The target is a hemerythrin-like metal-binding protein from Propionivibrio, possibly a single domain of it.

Target sequence: MDMQLAEWSDKLEFGLPRIDSQHKQLFDLAATFAGNGDQIRVMKSLVMLSNYAKVHLRDEEEMLASLKYPELEAHKRLHAEFKDMLIKLLDNARQLSLDEIAKEVQYLIYGWFYNHIMQADVEYVPWVRTHSLKALG

Starting nanobody, numbered sequentially along the chain: QVQLQESGGGLVEAGGSLRLSCLGSGLVSTLIERGWFRQAPGKEREFVASIATDGDDTNYADSVKGRFTISRDNAKNTVYLQMSSLKPEDTAVYYCAGPTNDLTIVWGQGTQVTVSS

Computed backbone of the complex, before any changes:
């Protein structure tokens, strides 16, 4: 199935500033991969993107756990798929051209992660907006 | 920043009714939810009811279902708790709370509700 690629836009915002800014930062980091530059800078940027993504996914999962989100385990499985793809890119990056790295990052963020936001993250928003207080006790 | 202020508490006979109000001031547009907790002497604070800022989603504790109704008036920045069929065990300080969109919880100062038998 062909995955549509999309750049960041305000339609991806949920009105949850921490989550929204983390999502946007991933797109901003992905935008720095243009197929040019030098290998050292590009590899540093890829490590930075990977670390930021892992922290974001952990923060999101911790938030959902604290809110007792019923579909958390299914959501974590989607995150595991993303992390596996990112690890494979990091492992293979030395064997890729800078243009190939840029295309892989675009697929991961503008493709997979964009669709994850629009199809999976959107599903937890009503829960967050109605269960923050009940989760306290 | 957001501030919440409760009103409407007081003394009422068992079986009676009260309406509590939670007025928001300041950056109220940042609130994603508002609700009520209560704390009786010697007990832990417990959830009572909540309502989303957008839409009509509500939650109620089992102990108040069918007797309490939460509602909101966004034009007045106010959330209401209509309490009916009050029982002595409803006696508590009632607190309004609201998470902001960064999930920080804002609390009011509380209003006393006392139900006499």
């Amino acid at each position: 199935m062909d995955m549509q690629l999309a750049e960041w836009s305000d339609k991806l915002e949920f009105g949850l500033p921490r989550i929204d800014s983390q999502h946007k930062q991933l797109f901003d980091l992905a935008a720095t991969f243009a197929g040019n530059g030098d290998q050292i800078r590009v590899m540093k940027s890829l490590v930075m993107l990977s670390n930021y993504a892992k922290v974001h996914l952990r923060d999101e999962e911790e938030m959902l756990a604290s809110l007792k989100y019923p579909e958390l385990e299914a959501h974590k499985r989607l995150h595991a798929e993303f992390k596996d793809m990112l690890i494979k890119l990091l492992d293979n990056a030395r064997q890729l051209s800078l243009d190939e790295i840029a295309k892989e990052v675009q697929y991961l963020i503008y493709g997979w992660f964009y669709n994850h936001i629009m199809q999976a993250d959107v599903e937890y928003v009503p829960w967050v907006r109605t269960h923050s207080l009940k989760a306290l006790g | 920043q957001v501030q919440l202020q409760e009103s409407g508490g007081g003394l009422v006979e068992a079986g009676g009714s009260l309406r509590l109000s939670c007025l928001g001031s300041g950056l109220v547009s940042t609130l994603i939810e508002r609700g009520w907790f209560r704390q009786a002497p010697g007990k832990e604070r417990e959830f009572v009811a909540s309502i989303a800022t957008d839409g009509d989603d509500t939650n109620y504790a089992d102990s108040v279902k069918g007797r309490f109704t939460i509602s909101r008036d966004n034009a007045k920045n106010t959330v209401y708790l209509q309490m009916s069929s009050l029982k002595p065990e409803d006696t508590a300080v009632y607190y309004c709370a609201g998470p902001t969109n960064d999930l920080t919880i804002v609390w009011g100062q509380g209003t006393q509700v006392t139900v006499s038998s």

All structures and binding outcomes described here were computed, and none was measured.

## Design 1: position 97

Leucine was introduced in place of Ala97, a CDR3 residue that grazed target Leu133. With this substitution, the binder was predicted to hold the target far less firmly than the starting design, and no reliable binding mode emerged. The site may lack room for a larger side chain.

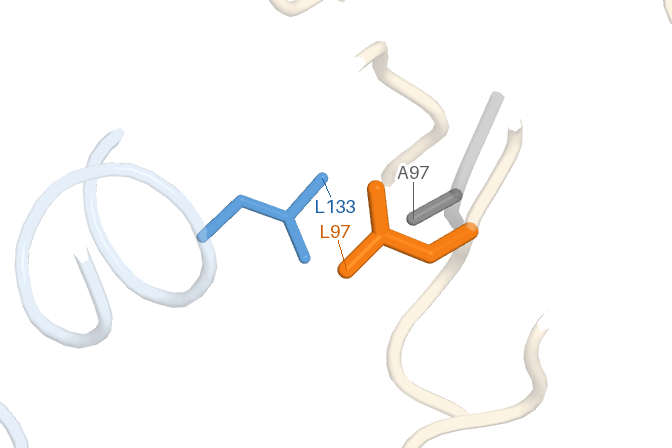
Leucine in place of Ala97 near target Leu133, with the old side chain gray, the new one orange and the target blue. These views use one predicted model apiece and draw its polar contacts as dashes; the text follows the consensus of the predictions, so the two can differ.

## Design 2: positions 97 and 103

In CDR3, glycine replaced Ala97, and valine replaced Leu103, which had rested against target Met63. The predicted binding verdict was strongly unfavorable, and the complex could not be modelled with confidence. Glycine may have loosened the base of the loop, or valine may have offered Met63 too little nonpolar surface.

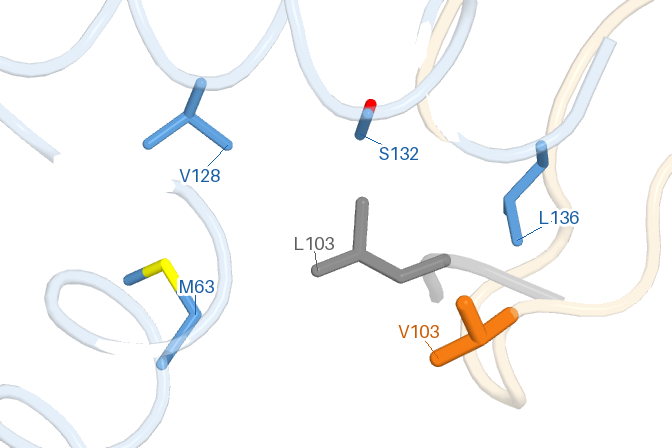
Valine in place of Leu103, with target Met63, Val128, Ser132 and Leu136.

## Design 3: positions 102 and 105

This design carried arginine in place of Asp102 and tyrosine in place of Ile105, both in CDR3. The aspartate had brushed target Pro17, and the isoleucine had packed against target Leu133 and Leu136. The pair was predicted to underperform the starting design by a wide margin, with no dependable placement on the target. Either the charge reversal or a bulky, hydroxyl-bearing ring beside the leucines could have been responsible.

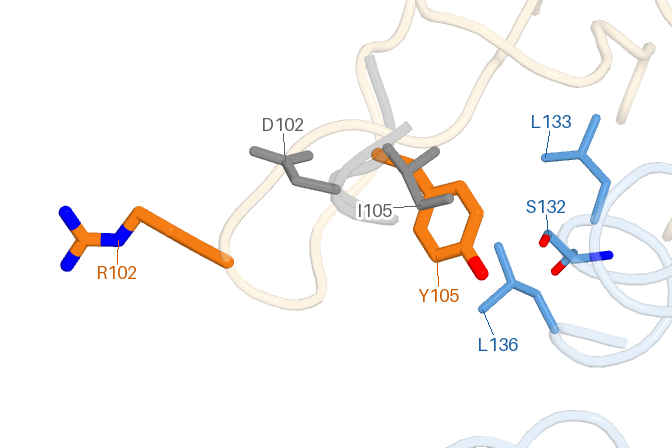
Tyr105 and Arg102 laid onto the earlier design's pose, with target Ser132, Leu133 and Leu136.

## Design 4: position 59

Serine took the place of Asn59 in CDR2, which had hydrogen-bonded to the backbone of target Thr130 and touched target Lys134. With serine, the binder was predicted to hold the target much less firmly, and its orientation became uncertain. Serine can also form hydrogen bonds, but was probably too short to reach this backbone.

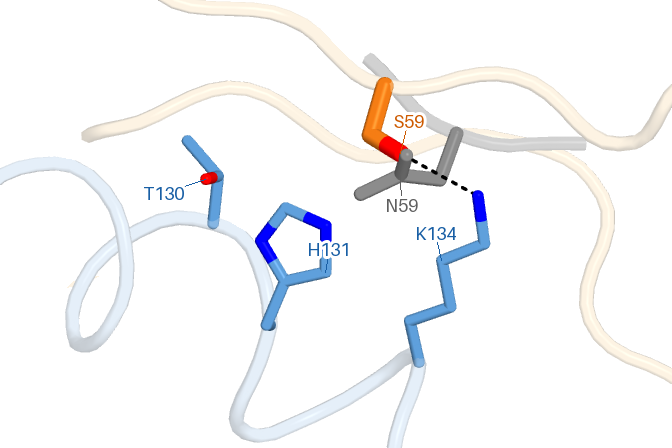
Serine in place of Asn59, with target Thr130, His131 and Lys134.

## Design 5: position 53

Serine was placed in CDR2 instead of Thr53, which had made no consistent contact with the target. The predicted verdict on binding was favorable, and this design became the current lead. Ser53 also stayed clear of the target, so the contacts did not explain the gain.

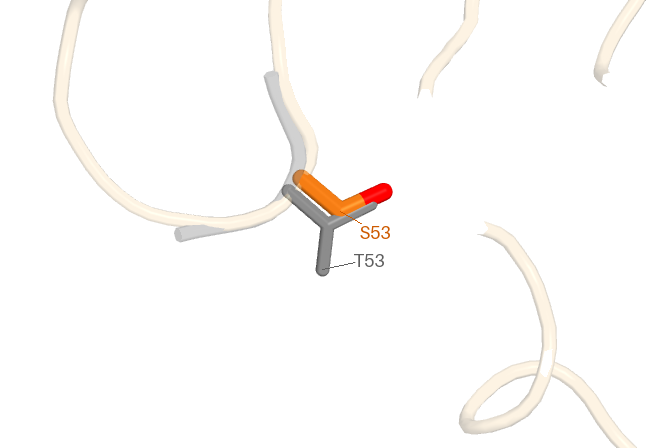
Serine in place of Thr53, with no target residue close enough to be drawn.

## Design 6: positions 98 and 99

In CDR3, alanine replaced Gly98, which had grazed target Leu133, and valine replaced Pro99, which had packed against target Ser132 and Leu133. This set was predicted to far outperform the current lead, and both substitutions were carried forward.

The new residues kept the same partners. Framework residues Phe37 and Trp107 gained contact with target Gly137, while Phe37, Phe47 and Asn59 lost contact with target Leu136, Leu133 and Lys134, respectively. Exchanging a flexible glycine and a constrained proline may have seated the loop better, although neither substitution was tested alone.

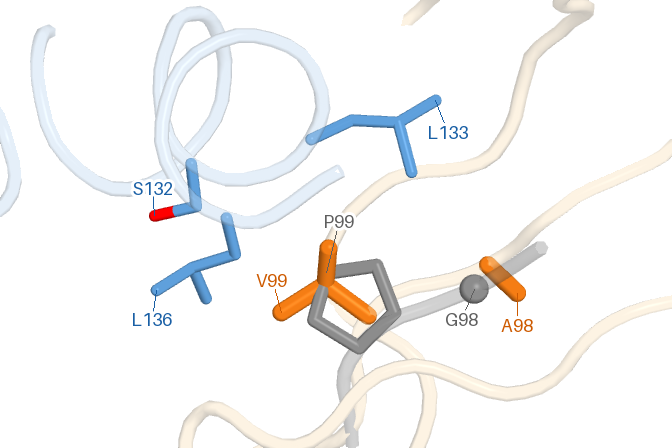
Valine in place of Pro99 and alanine in place of Gly98, with target Ser132, Leu133 and Leu136.

## Design 7: positions 33 and 52

Tryptophan replaced Glu33 in CDR1, and aspartate replaced Ala52 in CDR2. The glutamate had hydrogen-bonded to the backbone of target Ser132 and Leu133 and contacted target Arg129, Thr130 and Leu133; the alanine had lain against Arg129. With these substitutions, the binder was predicted to hold the target far less firmly, and no credible complex was obtained. Tryptophan probably could not reproduce the glutamate's hydrogen bonds, and aspartate may have crowded its site despite complementing the arginine's charge.

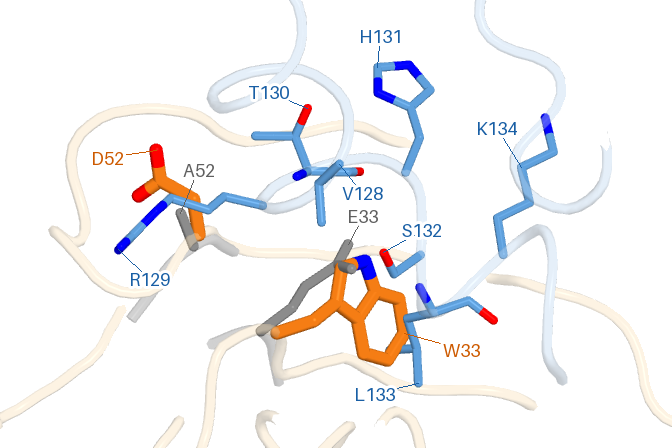
Trp33 and Asp52 laid onto the earlier design's pose, with target Val128 through Lys134.

## Design 8: positions 50 and 102

Leucine was introduced in place of Ser50, a CDR2 residue touching target Leu133, and tyrosine in place of Asp102, which now had no lasting target contact. The computed binding verdict was strongly unfavorable, with the binding mode unresolved. Leucine may have overfilled the space beside Leu133. Alternatively, Asp102 may support the CDR3 conformation, since design 3 had also lost a reliable pose when it was replaced.

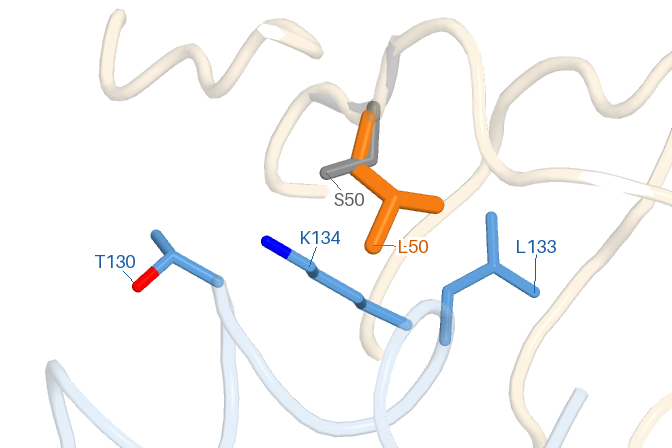
Leu50 laid onto the earlier design's pose, with target Thr130, Leu133 and Lys134.

## Design 9: positions 32 and 57

Tyrosine replaced Ile32 in CDR1, which had lightly touched target Leu16, Val128, Arg129 and Ser132. Glutamine replaced Asp57 in CDR2, which had rested on target Thr130. The pair was predicted to underperform the current lead.

Tyr32 hydrogen-bonded to the backbone of target Phe14 and Gly15 and packed against Gly15, Leu16, Val128 and Arg129, while Gln57 kept the Thr130 contact. The binder's Leu103 and Ile105 also reached target Leu16 and Leu136, respectively. These added contacts did not account for the decline.

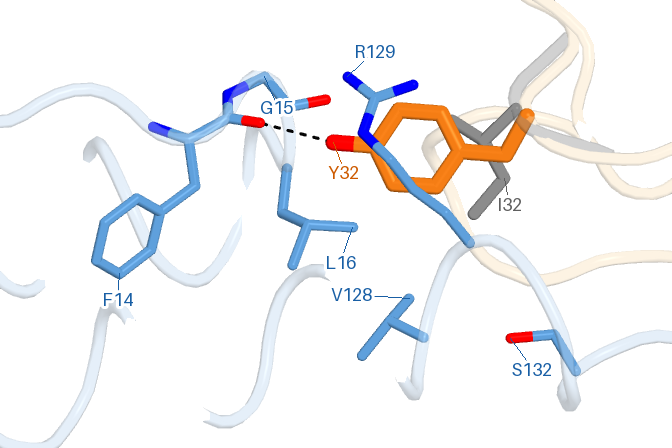
Tyrosine in place of Ile32, with target Phe14, Gly15, Leu16, Val128, Arg129 and Ser132.

## Design 10: position 99

Arginine took the place of Val99, which had packed against target Ser132 and Leu133. With arginine, the binder was predicted to hold the target far less firmly.

Arg99 kept both partners and added hydrogen bonds to Ser132, including its backbone. Neighboring contacts rearranged: among other shifts, Ile105 left Leu133 and the binder's Asp54 lost its salt bridge with target Arg129. Accommodating a long, charged side chain beside Leu133 probably cost more than the new bonds returned.

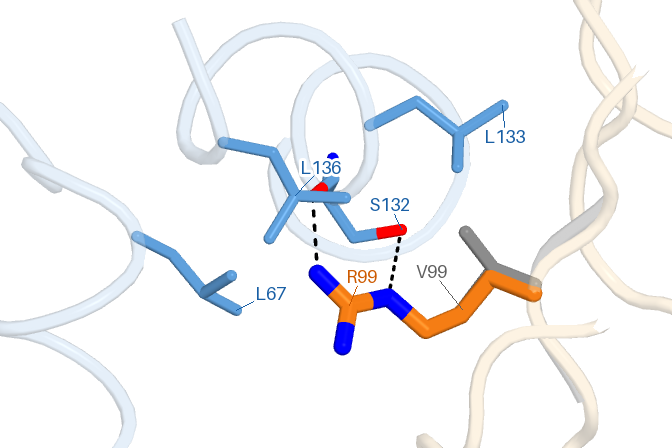
Arginine in place of Val99, with target Leu67, Ser132, Leu133 and Leu136.

## Design 11: positions 52 and 103

Isoleucine replaced Ala52, next to target Arg129, and phenylalanine replaced Leu103, next to target Met63. The predicted verdict was strongly unfavorable, and the binder found no well-defined position. Both side chains grew, so crowding at either site was plausible. Designs 2 and 7 had fared similarly with other residues at these positions, but those substitutions were also paired.

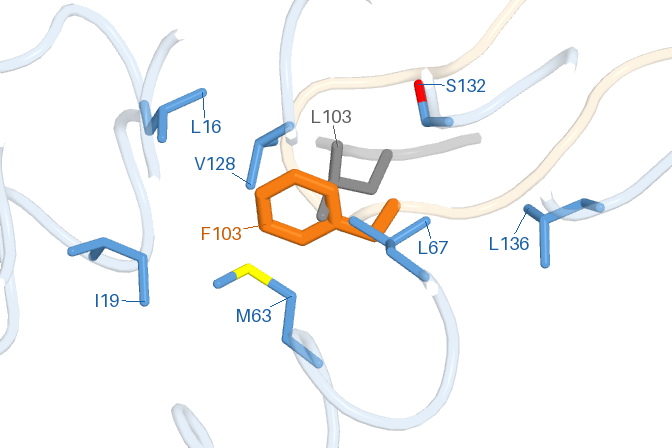
Phenylalanine in place of Leu103, with target residues including Leu16, Met63, Leu67 and Leu136.

## Design 12: positions 32 and 105

This design had leucine in place of Ile32, with its glancing contacts around target Leu16 and Arg129, and methionine in place of Ile105, which had packed against target Leu133. The set was predicted to outperform the current lead and succeeded it.

Leu32 settled against Leu16 and Arg129, and Met105 spanned target Leu133, Leu136 and Gly137. Both residues remained nonpolar but lost the branch next to the backbone, which may have let them fit the surface more closely. Their individual contributions were not separated.

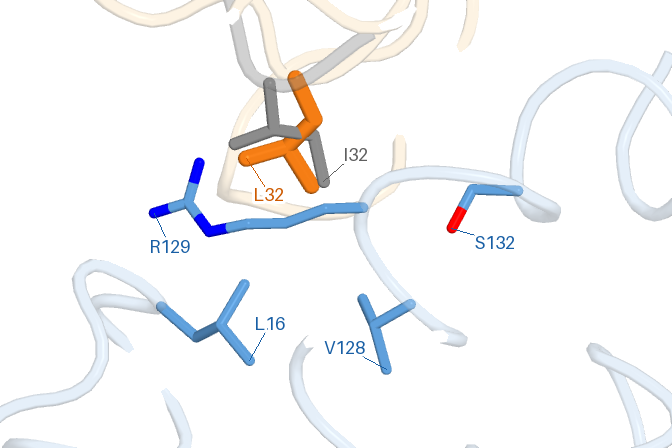
Leucine in place of Ile32, with target Leu16, Val128, Arg129 and Ser132.

## Design 13: positions 33 and 99

Alanine replaced both Glu33, hydrogen-bonded to the backbone of target Ser132 and Leu133, and Val99, packed against the same residues. With the two alanines, the binder was predicted to hold the target less firmly.

Ala33 only skimmed target Arg129, Ser132 and Leu133, whereas Ala99 kept the valine's partners and the binder's Leu103 gained target Leu136. The missing hydrogen bonds were a likely cause, though reduced bulk at position 99 could have contributed.

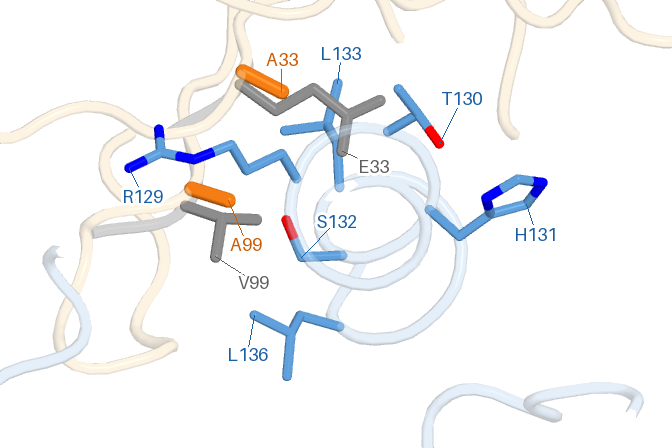
Alanines in place of Glu33 and Val99, with target Arg129 through Leu133 and Leu136.

## Design 14: positions 32 and 59

Glutamate replaced Leu32, which had lain against target Leu16 and Arg129, and valine replaced Asn59, which had hydrogen-bonded to the backbone of target Thr130. The computed binding verdict was unfavorable.

Glu32 still touched Leu16 and formed a salt bridge with Arg129, but Val59 merely brushed target Thr130 and His131. The salt bridge apparently did not offset the lost hydrogen bond, the charge placed beside Leu16, or both.

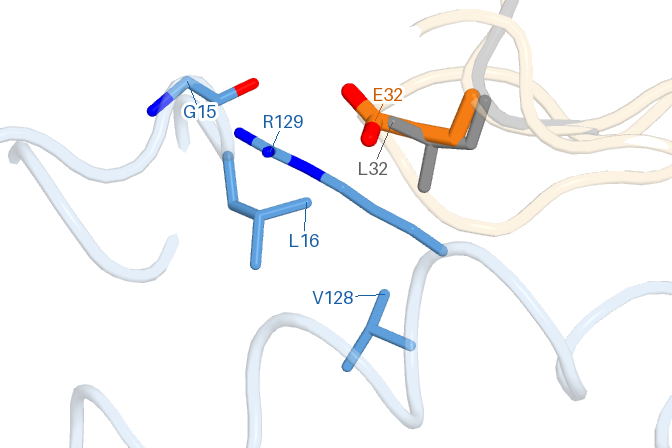
Glutamate in place of Leu32, with target Gly15, Leu16, Val128 and Arg129.

## Design 15: position 54

Leucine was introduced in place of Asp54, the CDR2 residue salt-bridged to target Arg129. The design was predicted to roughly match the current lead, which was retained. Leu54 only grazed Arg129, and the binder's Leu32 lost contact with it. The salt bridge therefore seemed to contribute little, as is common for charge pairs exposed to water.

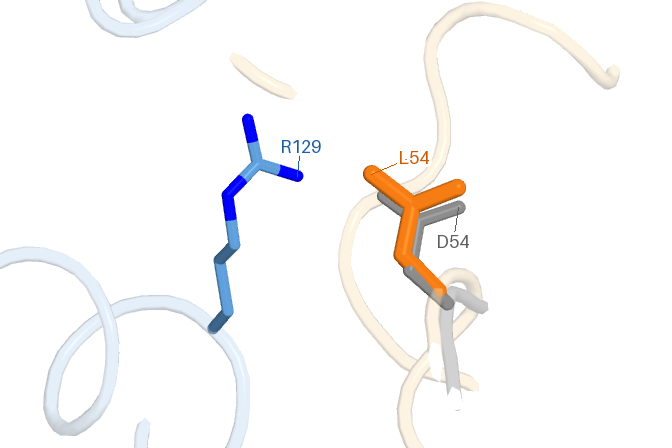
Leucine in place of Asp54, with target Arg129.

## Design 16: positions 33 and 105

Serine replaced Glu33, with its hydrogen bonds to the target backbone, and phenylalanine replaced Met105, which had covered target Leu133, Leu136 and Gly137. With this pair, the binder was predicted to hold the target less firmly.

Phe105 kept the methionine's partners, although the binder's Trp107 lost Gly137. Ser33, like Ala33, made only faint contacts, suggesting that it was too short to form the hydrogen bonds. A cost from the aromatic ring could not be excluded.

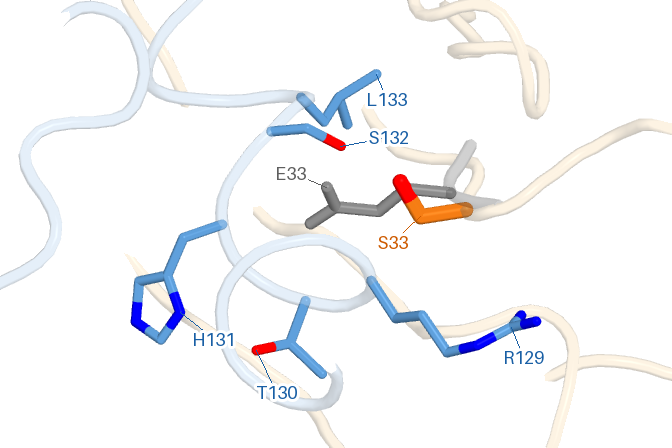
Serine in place of Glu33, with target Arg129 through Leu133.

## Final design and target preferences

Design 12 was the best overall, combining Leu32, Ser53, Ala98, Val99 and Met105. It was predicted to bind far better than the starting design, with a confidently modelled interface.

Final sequence: QVQLQESGGGLVEAGGSLRLSCLGSGLVSTLLERGWFRQAPGKEREFVASIASDGDDTNYADSVKGRFTISRDNAKNTVYLQMSSLKPEDTAVYYCAAVTNDLTMVWGQGTQVTVSS

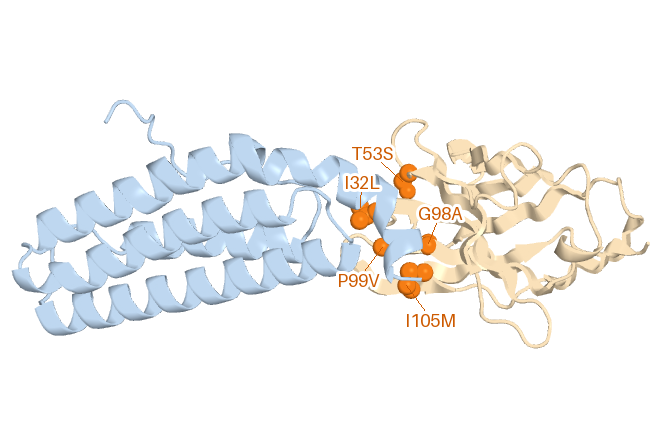
The final complex, with the target pale blue, the binder pale orange and side chains that differ from the start as orange spheres.

The predictions favored a binder that enclosed target Leu133 and the surrounding helix with moderately sized nonpolar side chains, namely Val99 and Met105, supported by Ala97, Ala98, Ser50 and Phe37. At the margins, the preferred arrangement placed Leu32 against target Leu16 and Arg129, and Leu103 against target Met63. Ser53 was favored without a direct contact.

The predictions also favored polar side chains long enough to reach the helix backbone: Asn59 for target Thr130, and Glu33 for target Ser132 and Leu133. Every design that replaced either fared worse, although only Asn59 was tested alone. Salt bridges to target Arg129 brought no evident advantage.

The clearest substitutions to avoid were leucine at binder position 97, serine at 59 and arginine at 99. Enlarging Ser50 or Ala52 and replacing Asp102 or Leu103 were also disfavored, but only in paired substitutions. Throughout, added hydrogen bonds and contacts did not guarantee stronger predicted binding.